The site on this DUF1877 family protein from Nocardia poses a problem of mixed chemistry. Tryptophan, methionine, isoleucine and phenylalanine offer nonpolar surface, but they lie among acidic side chains and loop backbone that need water or polar partners. A binder has to cover the former without stranding the latter.

Target sequence: MGTVVSFKRVSDAQLAQIVADPDQYWEVIDDPDSAEPSGYLDKAWSGLSDLLMSSGTGINLIADGELIDGSEDLFYWSSALVQRTAEKLRDTSFATLAAHHENASADDELDYLHEYYDVLMKFFGSAATVGSAAVMSMG

Starting nanobody: QVQLQESGGGLVQAGGSLRLSCAASGSDDSIELGGWYRQAPGKQREFVAISLNRRTSYAGSVKGRFTISRDNAKNTVYLQMNSLEPEDTAVYYCNVLLDNRLYWGQGTQVTVSA

Co-folded model of the target and the binder:
Amino acid sequence: MGTVVSFKRVSDAQLAQIVADPDQYWEVIDDPDSAEPSGYLDKAWSGLSDLLMSSGTGINLIADGELIDGSEDLFYWSSALVQRTAEKLRDTSFATLAAHHENASADDELDYLHEYYDVLMKFFGSAATVGSAAVMSMG
Amino acid sequence: QVQLQESGGGLVQAGGSLRLSCAASGSDDSIELGGWYRQAPGKQREFVAISLNRRTSYAGSVKGRFTISRDNAKNTVYLQMNSLEPEDTAVYYCNVLLDNRLYWGQGTQVTVSA
């Protein structure tokens, strides 16, 4: 499995540029001086999606976003959706999620998922605090 | 290259059933994620159902009436639609995650008459 998922906060101006030409996404969001927390989930998105779907949180990383017209792999997350997601993540510990794992995975796999769950929580918490929307890329 | 073949759409009376299929060809790998979305005229494409690993999830409006399933031997994703209502009328699109890339079908029309 080589597919990775990444979230980036977007301003209204950035979103307008991405909607107008989704092929420019990486150029529009490129800001090496940004202080925003990383939204990069690596390949952990699949395992995290499974835990979130099985835990009753109501979070679905794949389905919650809205496909940006003209792209195949960019999904818009409104600021309202970001805020609701941040609330659910804040209220859900990784221990609670891990209890729903059908097979007790090796400690290395759970540690890997935990690391990226913390990334997800920090990204959404920060984005919600500033009232930002986000774009999820899957690639 | 991966190609998706959607089938099973058509015209049906309210209360009826349809089964949509989305068959992927051109890859030796199995589908990691399969999903169904729909788009009614003048509306945005909306989530219907998703299958990831061994889990499924549904939009609230179809829960209990629709069932997503997969046949990994045929690299095919299905949507069984029961108790259809006129509000289910839309173009239905499948997507699949295969070969580390997300592919979308071209859509199949489902029309539910009163």

Numbering runs sequentially along each chain, not by an antibody scheme. All structures and effects on binding here are computed estimates, and none has been measured.

At the start, binder L33, L52 and L97 surround target W45, binder I50 rests on target I62, and binder L102 meets target F75 and M138. Each mutant is made from and compared with the reference, the best design so far. Target residues are labelled as such, and all others are the binder's.

## Mutant 1

In silico, the affinity of E32L+N100Y declines relative to the starting reference. In CDR1, E32 lies against target M1 and W45, while N100 in CDR3 hydrogen-bonds to the backbone of target G2 and T3. Both replacements swap a small or charged polar group for a more hydrophobic one, but the mutant cannot be placed reliably, so the cause stays open.

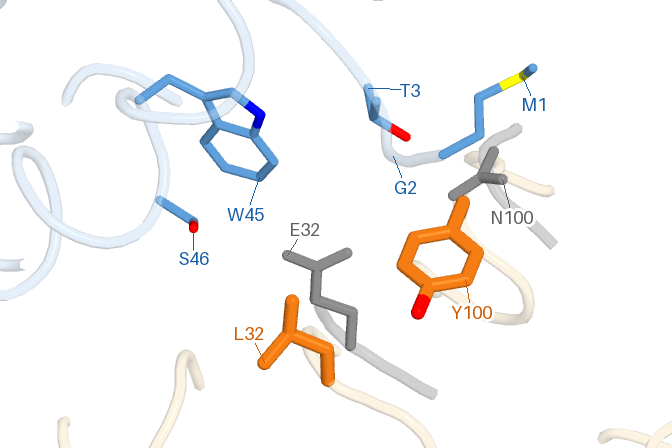
E32L+N100Y near target M1, G2, T3 and W45, with old side chains gray, new ones orange and target residues blue. These views use one predicted model apiece and draw its polar contacts as dashes; only those that persist from model to model count as bonds in the text.

## Mutant 2

Against the target, I50F+L52G+L97F makes for a worse predicted binder, with no dependable pose. Glycine removes the CDR2 leucine that covers target W45, S49 and M53. The phenylalanines add rigid bulk where aliphatic chains meet target I62, T3 and W45, so either a gap or crowding could be responsible.

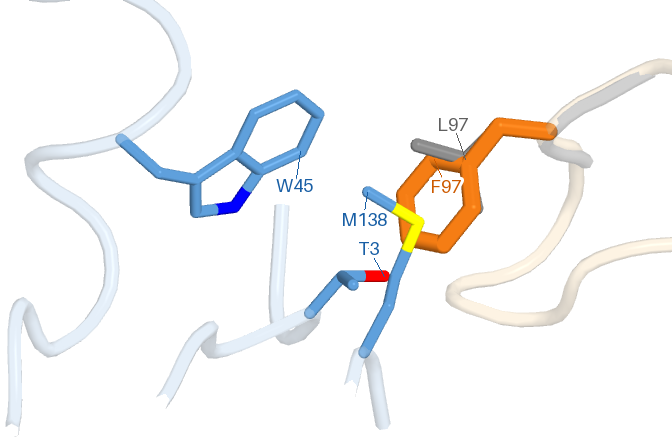
L97F, laid onto the reference pose, beside target T3, W45 and M138.

## Mutant 3

L33F+L102I yields a binder predicted to grip less firmly than the reference. L33 bridges target W45 and I62, and L102 sits on target F75 and M138. Both sites stay hydrophobic, yet the pose becomes uncertain, suggesting that shape matters at one or both.

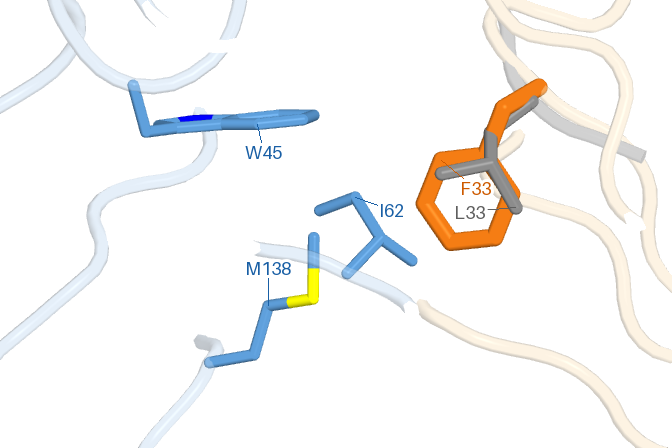
L33F beside target W45, I62 and M138.

## Mutant 4

The computed affinity of I50M+Y103K improves greatly, and this mutant becomes the reference. Where I50 touches only target I62, the longer, unbranched methionine also reaches target M53, plausibly joining two nonpolar patches. CDR3 position 103 has no persistent contact before or after. The contacts point toward M50, although the pair is not separated.

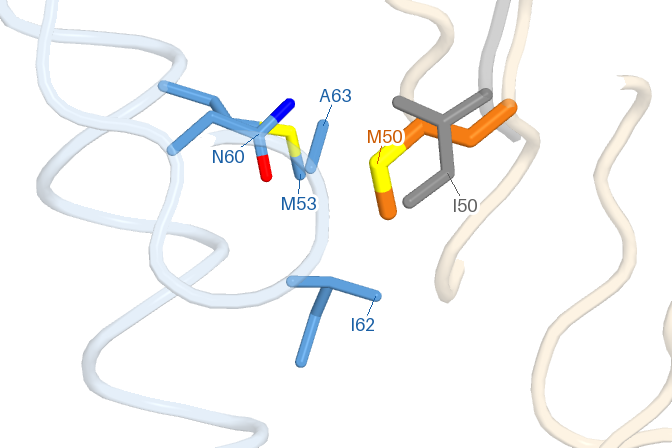
I50M among target M53, N60, I62 and A63.

## Mutant 5

E32R+M50I makes for a far worse binder in the prediction, and its placement is unresolved. Isoleucine gives up the methionine's reach to target M53, while arginine reverses the charge beside target W45. Either could contribute.

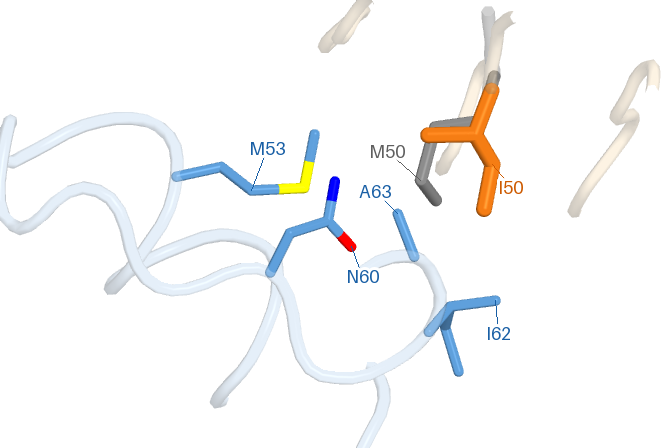
M50I among target M53, N60, I62 and A63.

## Mutant 6

M50I+N100D+K103Y is expected to hold the target far less firmly. It undoes both earlier replacements and turns N100, which hydrogen-bonds to target T3, into a carboxylate that cannot donate a side-chain hydrogen bond. No reliable pose emerges. The reversions alone could account for the drop, so little is learned about aspartate.

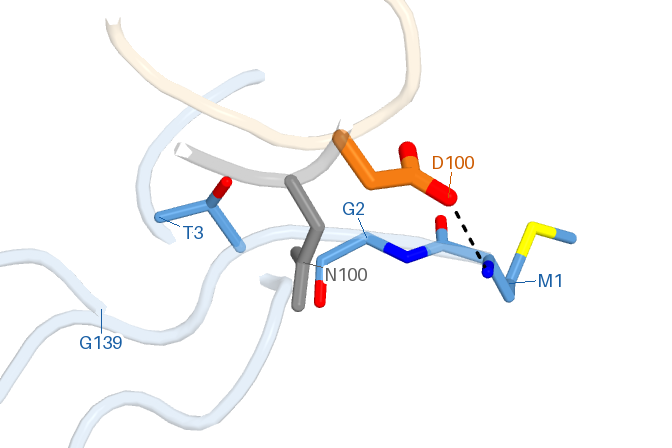
N100D near target M1, G2, T3 and G139.

## Mutant 7

In silico, the affinity of L33A+N100M falls sharply. Alanine is probably too short to span target W45 and I62, and methionine lacks an amide for target T3. These are inferences from the old contacts, since the mutant finds no settled position.

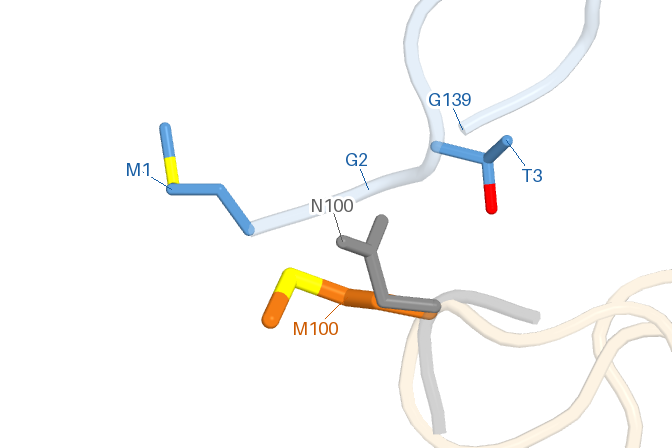
N100M near target M1, G2, T3 and G139.

## Mutant 8

S57G+R101Q+L102G makes for a much poorer predicted binder, again without a trustworthy pose. It removes the hydroxyl that bonds to target N60, the charge that pairs with target E72, and the leucine covering target F75 and M138. Two new glycines may also loosen the backbone.

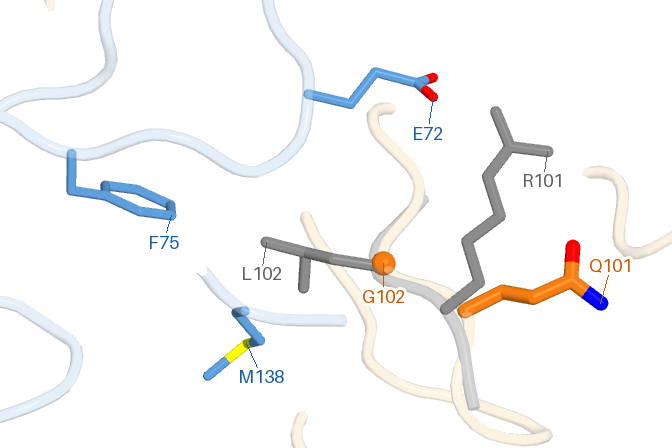
R101Q+L102G, laid onto the reference pose, near target E72, F75 and M138.

## Mutant 9

R55F+K103Y yields a far weaker modelled grip. In CDR2, R55 lies against target D50 and M53, whereas phenylalanine meets target D50 and S54, offering the acid no countercharge. N100 gains a backbone hydrogen bond to target T3, but L33 and L52 both leave target W45, and L52 also leaves target M53. Position 103 remains out of steady contact, though losing its positive charge could matter near this acidic surface.

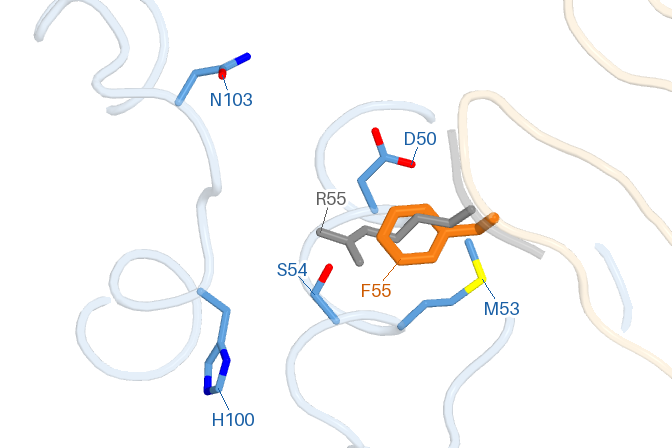
R55F beside target D50, M53 and S54.

## Mutant 10

The computed affinity of L33P+L52Y+L102P drops steeply, and no pose is well defined. Three leucines that cover target W45, M53, I62, F75 and M138 change at once. Prolines shorten their reach and constrain the backbone, while tyrosine may crowd the helix carrying target W45.

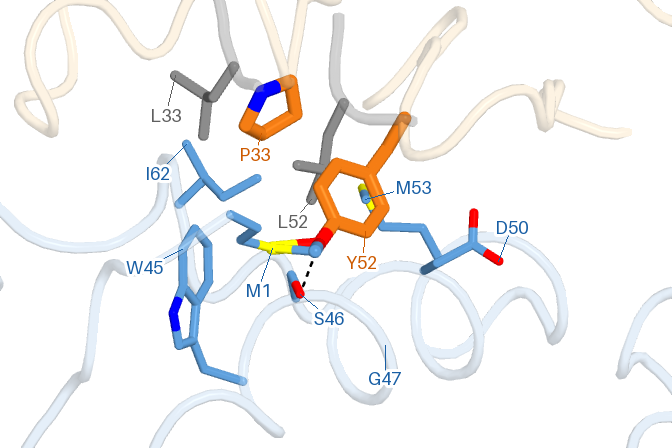
L33P+L52Y near target W45, D50, M53 and I62.

## Mutant 11

Against the target, R55W+N100H makes for a worse predicted binder. Tryptophan keeps the contacts with target D50 and M53 and adds target S54. Histidine touches target M1 and G2 but drops the hydrogen bonds to target T3. Elsewhere, L33 leaves target W45, L102 leaves target M138, and framework Q44 loses its bond to target E66. Extra contact at the edge apparently does not repay these losses.

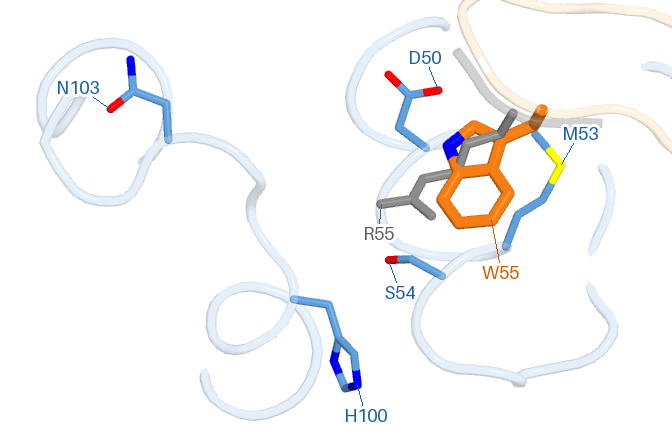
R55W beside target D50, M53 and S54.

## Mutant 12

M50W+N100Q is predicted to grip much less firmly. Tryptophan retains target M53 and I62 and adds a hydrogen bond to target N60, while glutamine exchanges the bonds to target T3 for contact with target M1 and G2. L52 shifts from target M53 to I62, L33 loses target W45, and L102 loses target M138. The larger side chains may be pushing their neighbours out of position.

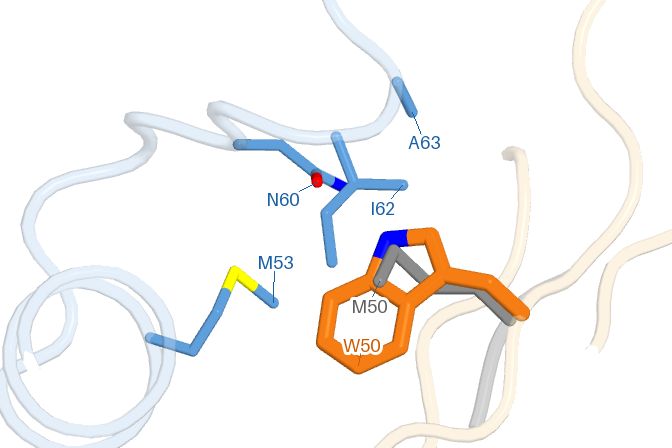
M50W among target M53, N60, I62 and A63.

## Mutant 13

In silico, the affinity of S30P+S57Y+N100S improves, and all three are carried forward. In CDR2, Y57 trades serine's bond to target N60 for hydrogen bonds to target D50 and S54, with its ring on target M53. That pairing of hydroxyl and ring suits a helix face that is both polar and greasy.

S100 only grazes target G2, T3 and G139, so asparagine's hydrogen bonds are dispensable here, and P30 in CDR1 makes no lasting contact. Framework Y37 gains target A63 and K103 forms a salt bridge with target E72, while Q44 and L52 lose target E66 and M53, respectively. No replacement can be credited alone.

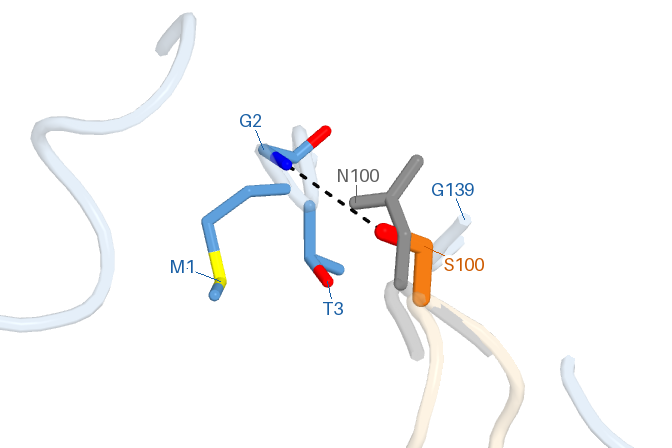
N100S near target M1, G2, T3 and G139.

## Mutant 14

L102R+K103R makes for a far worse binder by prediction. R102 still lies on target F75 and M138 and bonds to the backbone of target I62, but brings charge onto a nonpolar patch. R103 does not keep lysine's salt bridge to target E72. Framework W104 also loses target E72, and Y37 loses target A63, suggesting that this flank is displaced.

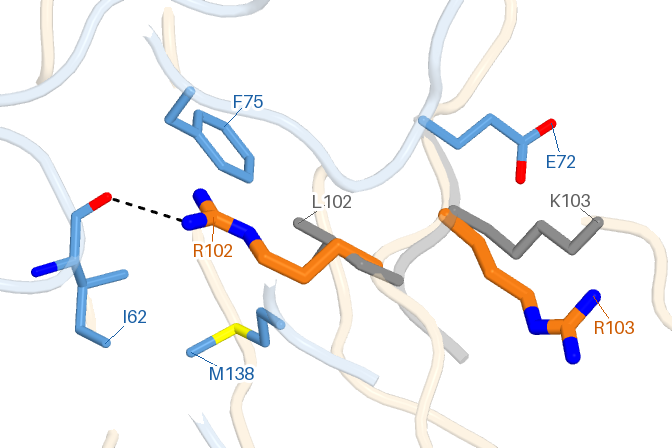
L102R+K103R near target I62, E72, F75 and M138.

## Mutant 15

T56S+R101N yields a binder predicted to grip more firmly, and it becomes the reference. Neither position, in CDR2 and CDR3 respectively, steadily touches the target before or after, R101 having already lost its earlier salt bridge. N53 gains a hydrogen bond to the backbone of target S46, and L102 gains target D73. The loops may settle differently, but direct contacts do not explain the gain.

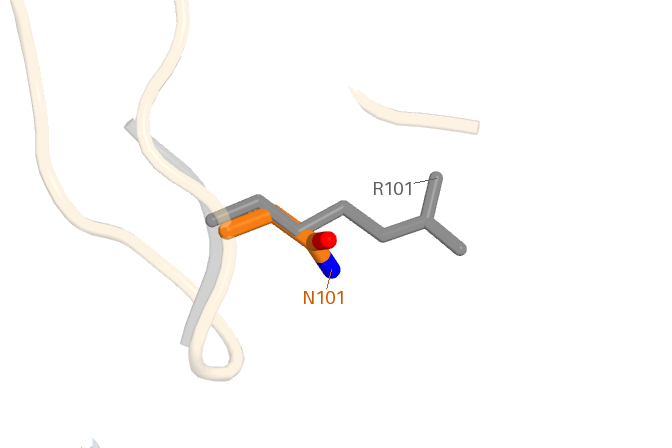
R101N, with no target residue close enough to be drawn.

## Mutant 16

The computed affinity of Y57H+S100G+L102P declines sharply. Histidine keeps the hydrogen bond to target D50 and the contact with target M53, and glycine changes a contact that is already faint. Proline retains target D73 but abandons target F75 and M138, the likeliest cost. New contacts elsewhere, including E32 with the backbone of target T3 and L52 with target S46, do not compensate.

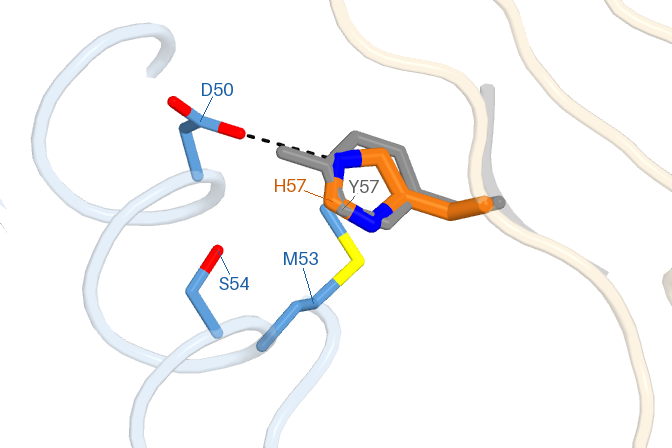
Y57H beside target D50, M53 and S54.

## Mutant 17

L52R+Y57I+S100Y makes for a much worse modelled binder, with no credible pose. Arginine replaces the leucine on target W45, isoleucine cannot hydrogen-bond to target D50, and tyrosine adds bulk near the target's N-terminus. Their individual shares are unknown.

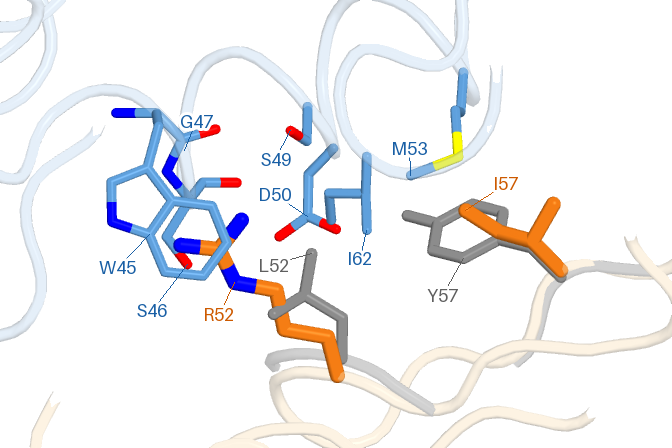
L52R+Y57I, laid onto the reference pose, near target W45, D50, M53 and I62.

## Mutant 18

M50A+S100T is expected to grip far less firmly. Alanine loses both target M53 and I62, while threonine settles against target G2. Y37 gains a bond to the backbone of target I62, but L33 leaves target W45 and L102 leaves target M138. A cavity at position 50 is a plausible cause, though threonine may contribute.

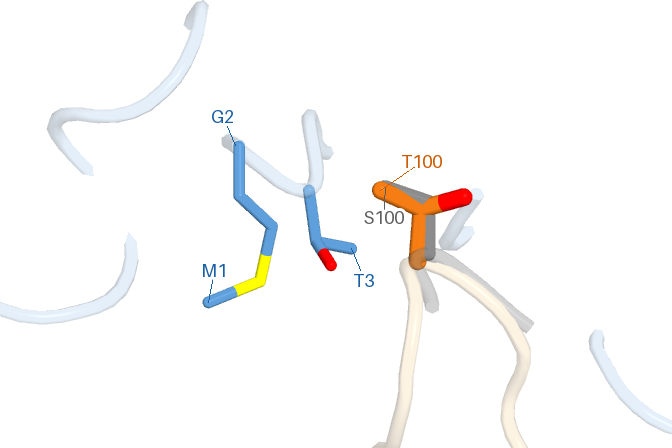
S100T near target M1, G2 and T3.

## What the target wants

The best design is mutant 15, which carries S30P+I50M+T56S+S57Y+N100S+R101N+Y103K. It is predicted to bind far better than the start, with a confidently modelled interface.

Final sequence: QVQLQESGGGLVQAGGSLRLSCAASGSDDPIELGGWYRQAPGKQREFVAMSLNRRSYYAGSVKGRFTISRDNAKNTVYLQMNSLEPEDTAVYYCNVLLDSNLKWGQGTQVTVSA

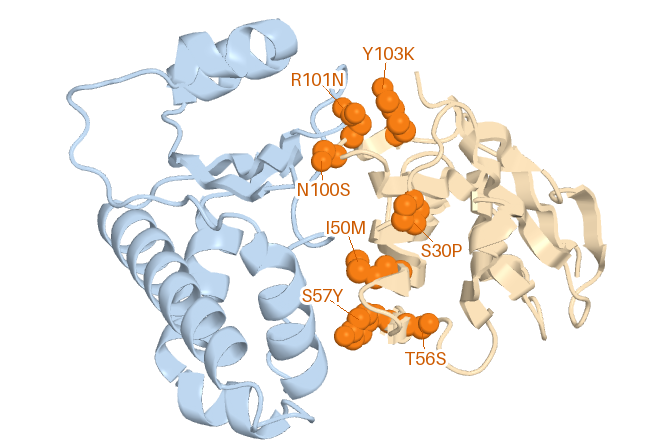
The final complex, with the target pale blue, the binder pale orange and side chains that differ from the start as orange spheres.

The predictions favor a medium-sized aliphatic core: L33, L52 and L97 around target W45, flexible M50 across target M53 and I62, and L102 on target F75 and M138. Framework aromatics extend it, with Y37 and F47 on target A63 and W104 on target L67, E72 and F75.

Around that core, they favor matched polar partners: N53 for target S46 and D50, Y57 for target D50, E32 for target T3, and K103 for target E72. A small serine serves at position 100.

Because every mutant combines replacements, the cautions are inferences. The predictions disfavor hollowing out or enlarging the core side chains, putting proline or charge in place of its leucines, and accepting new peripheral contacts that pull L33 off target W45 or L102 off target M138.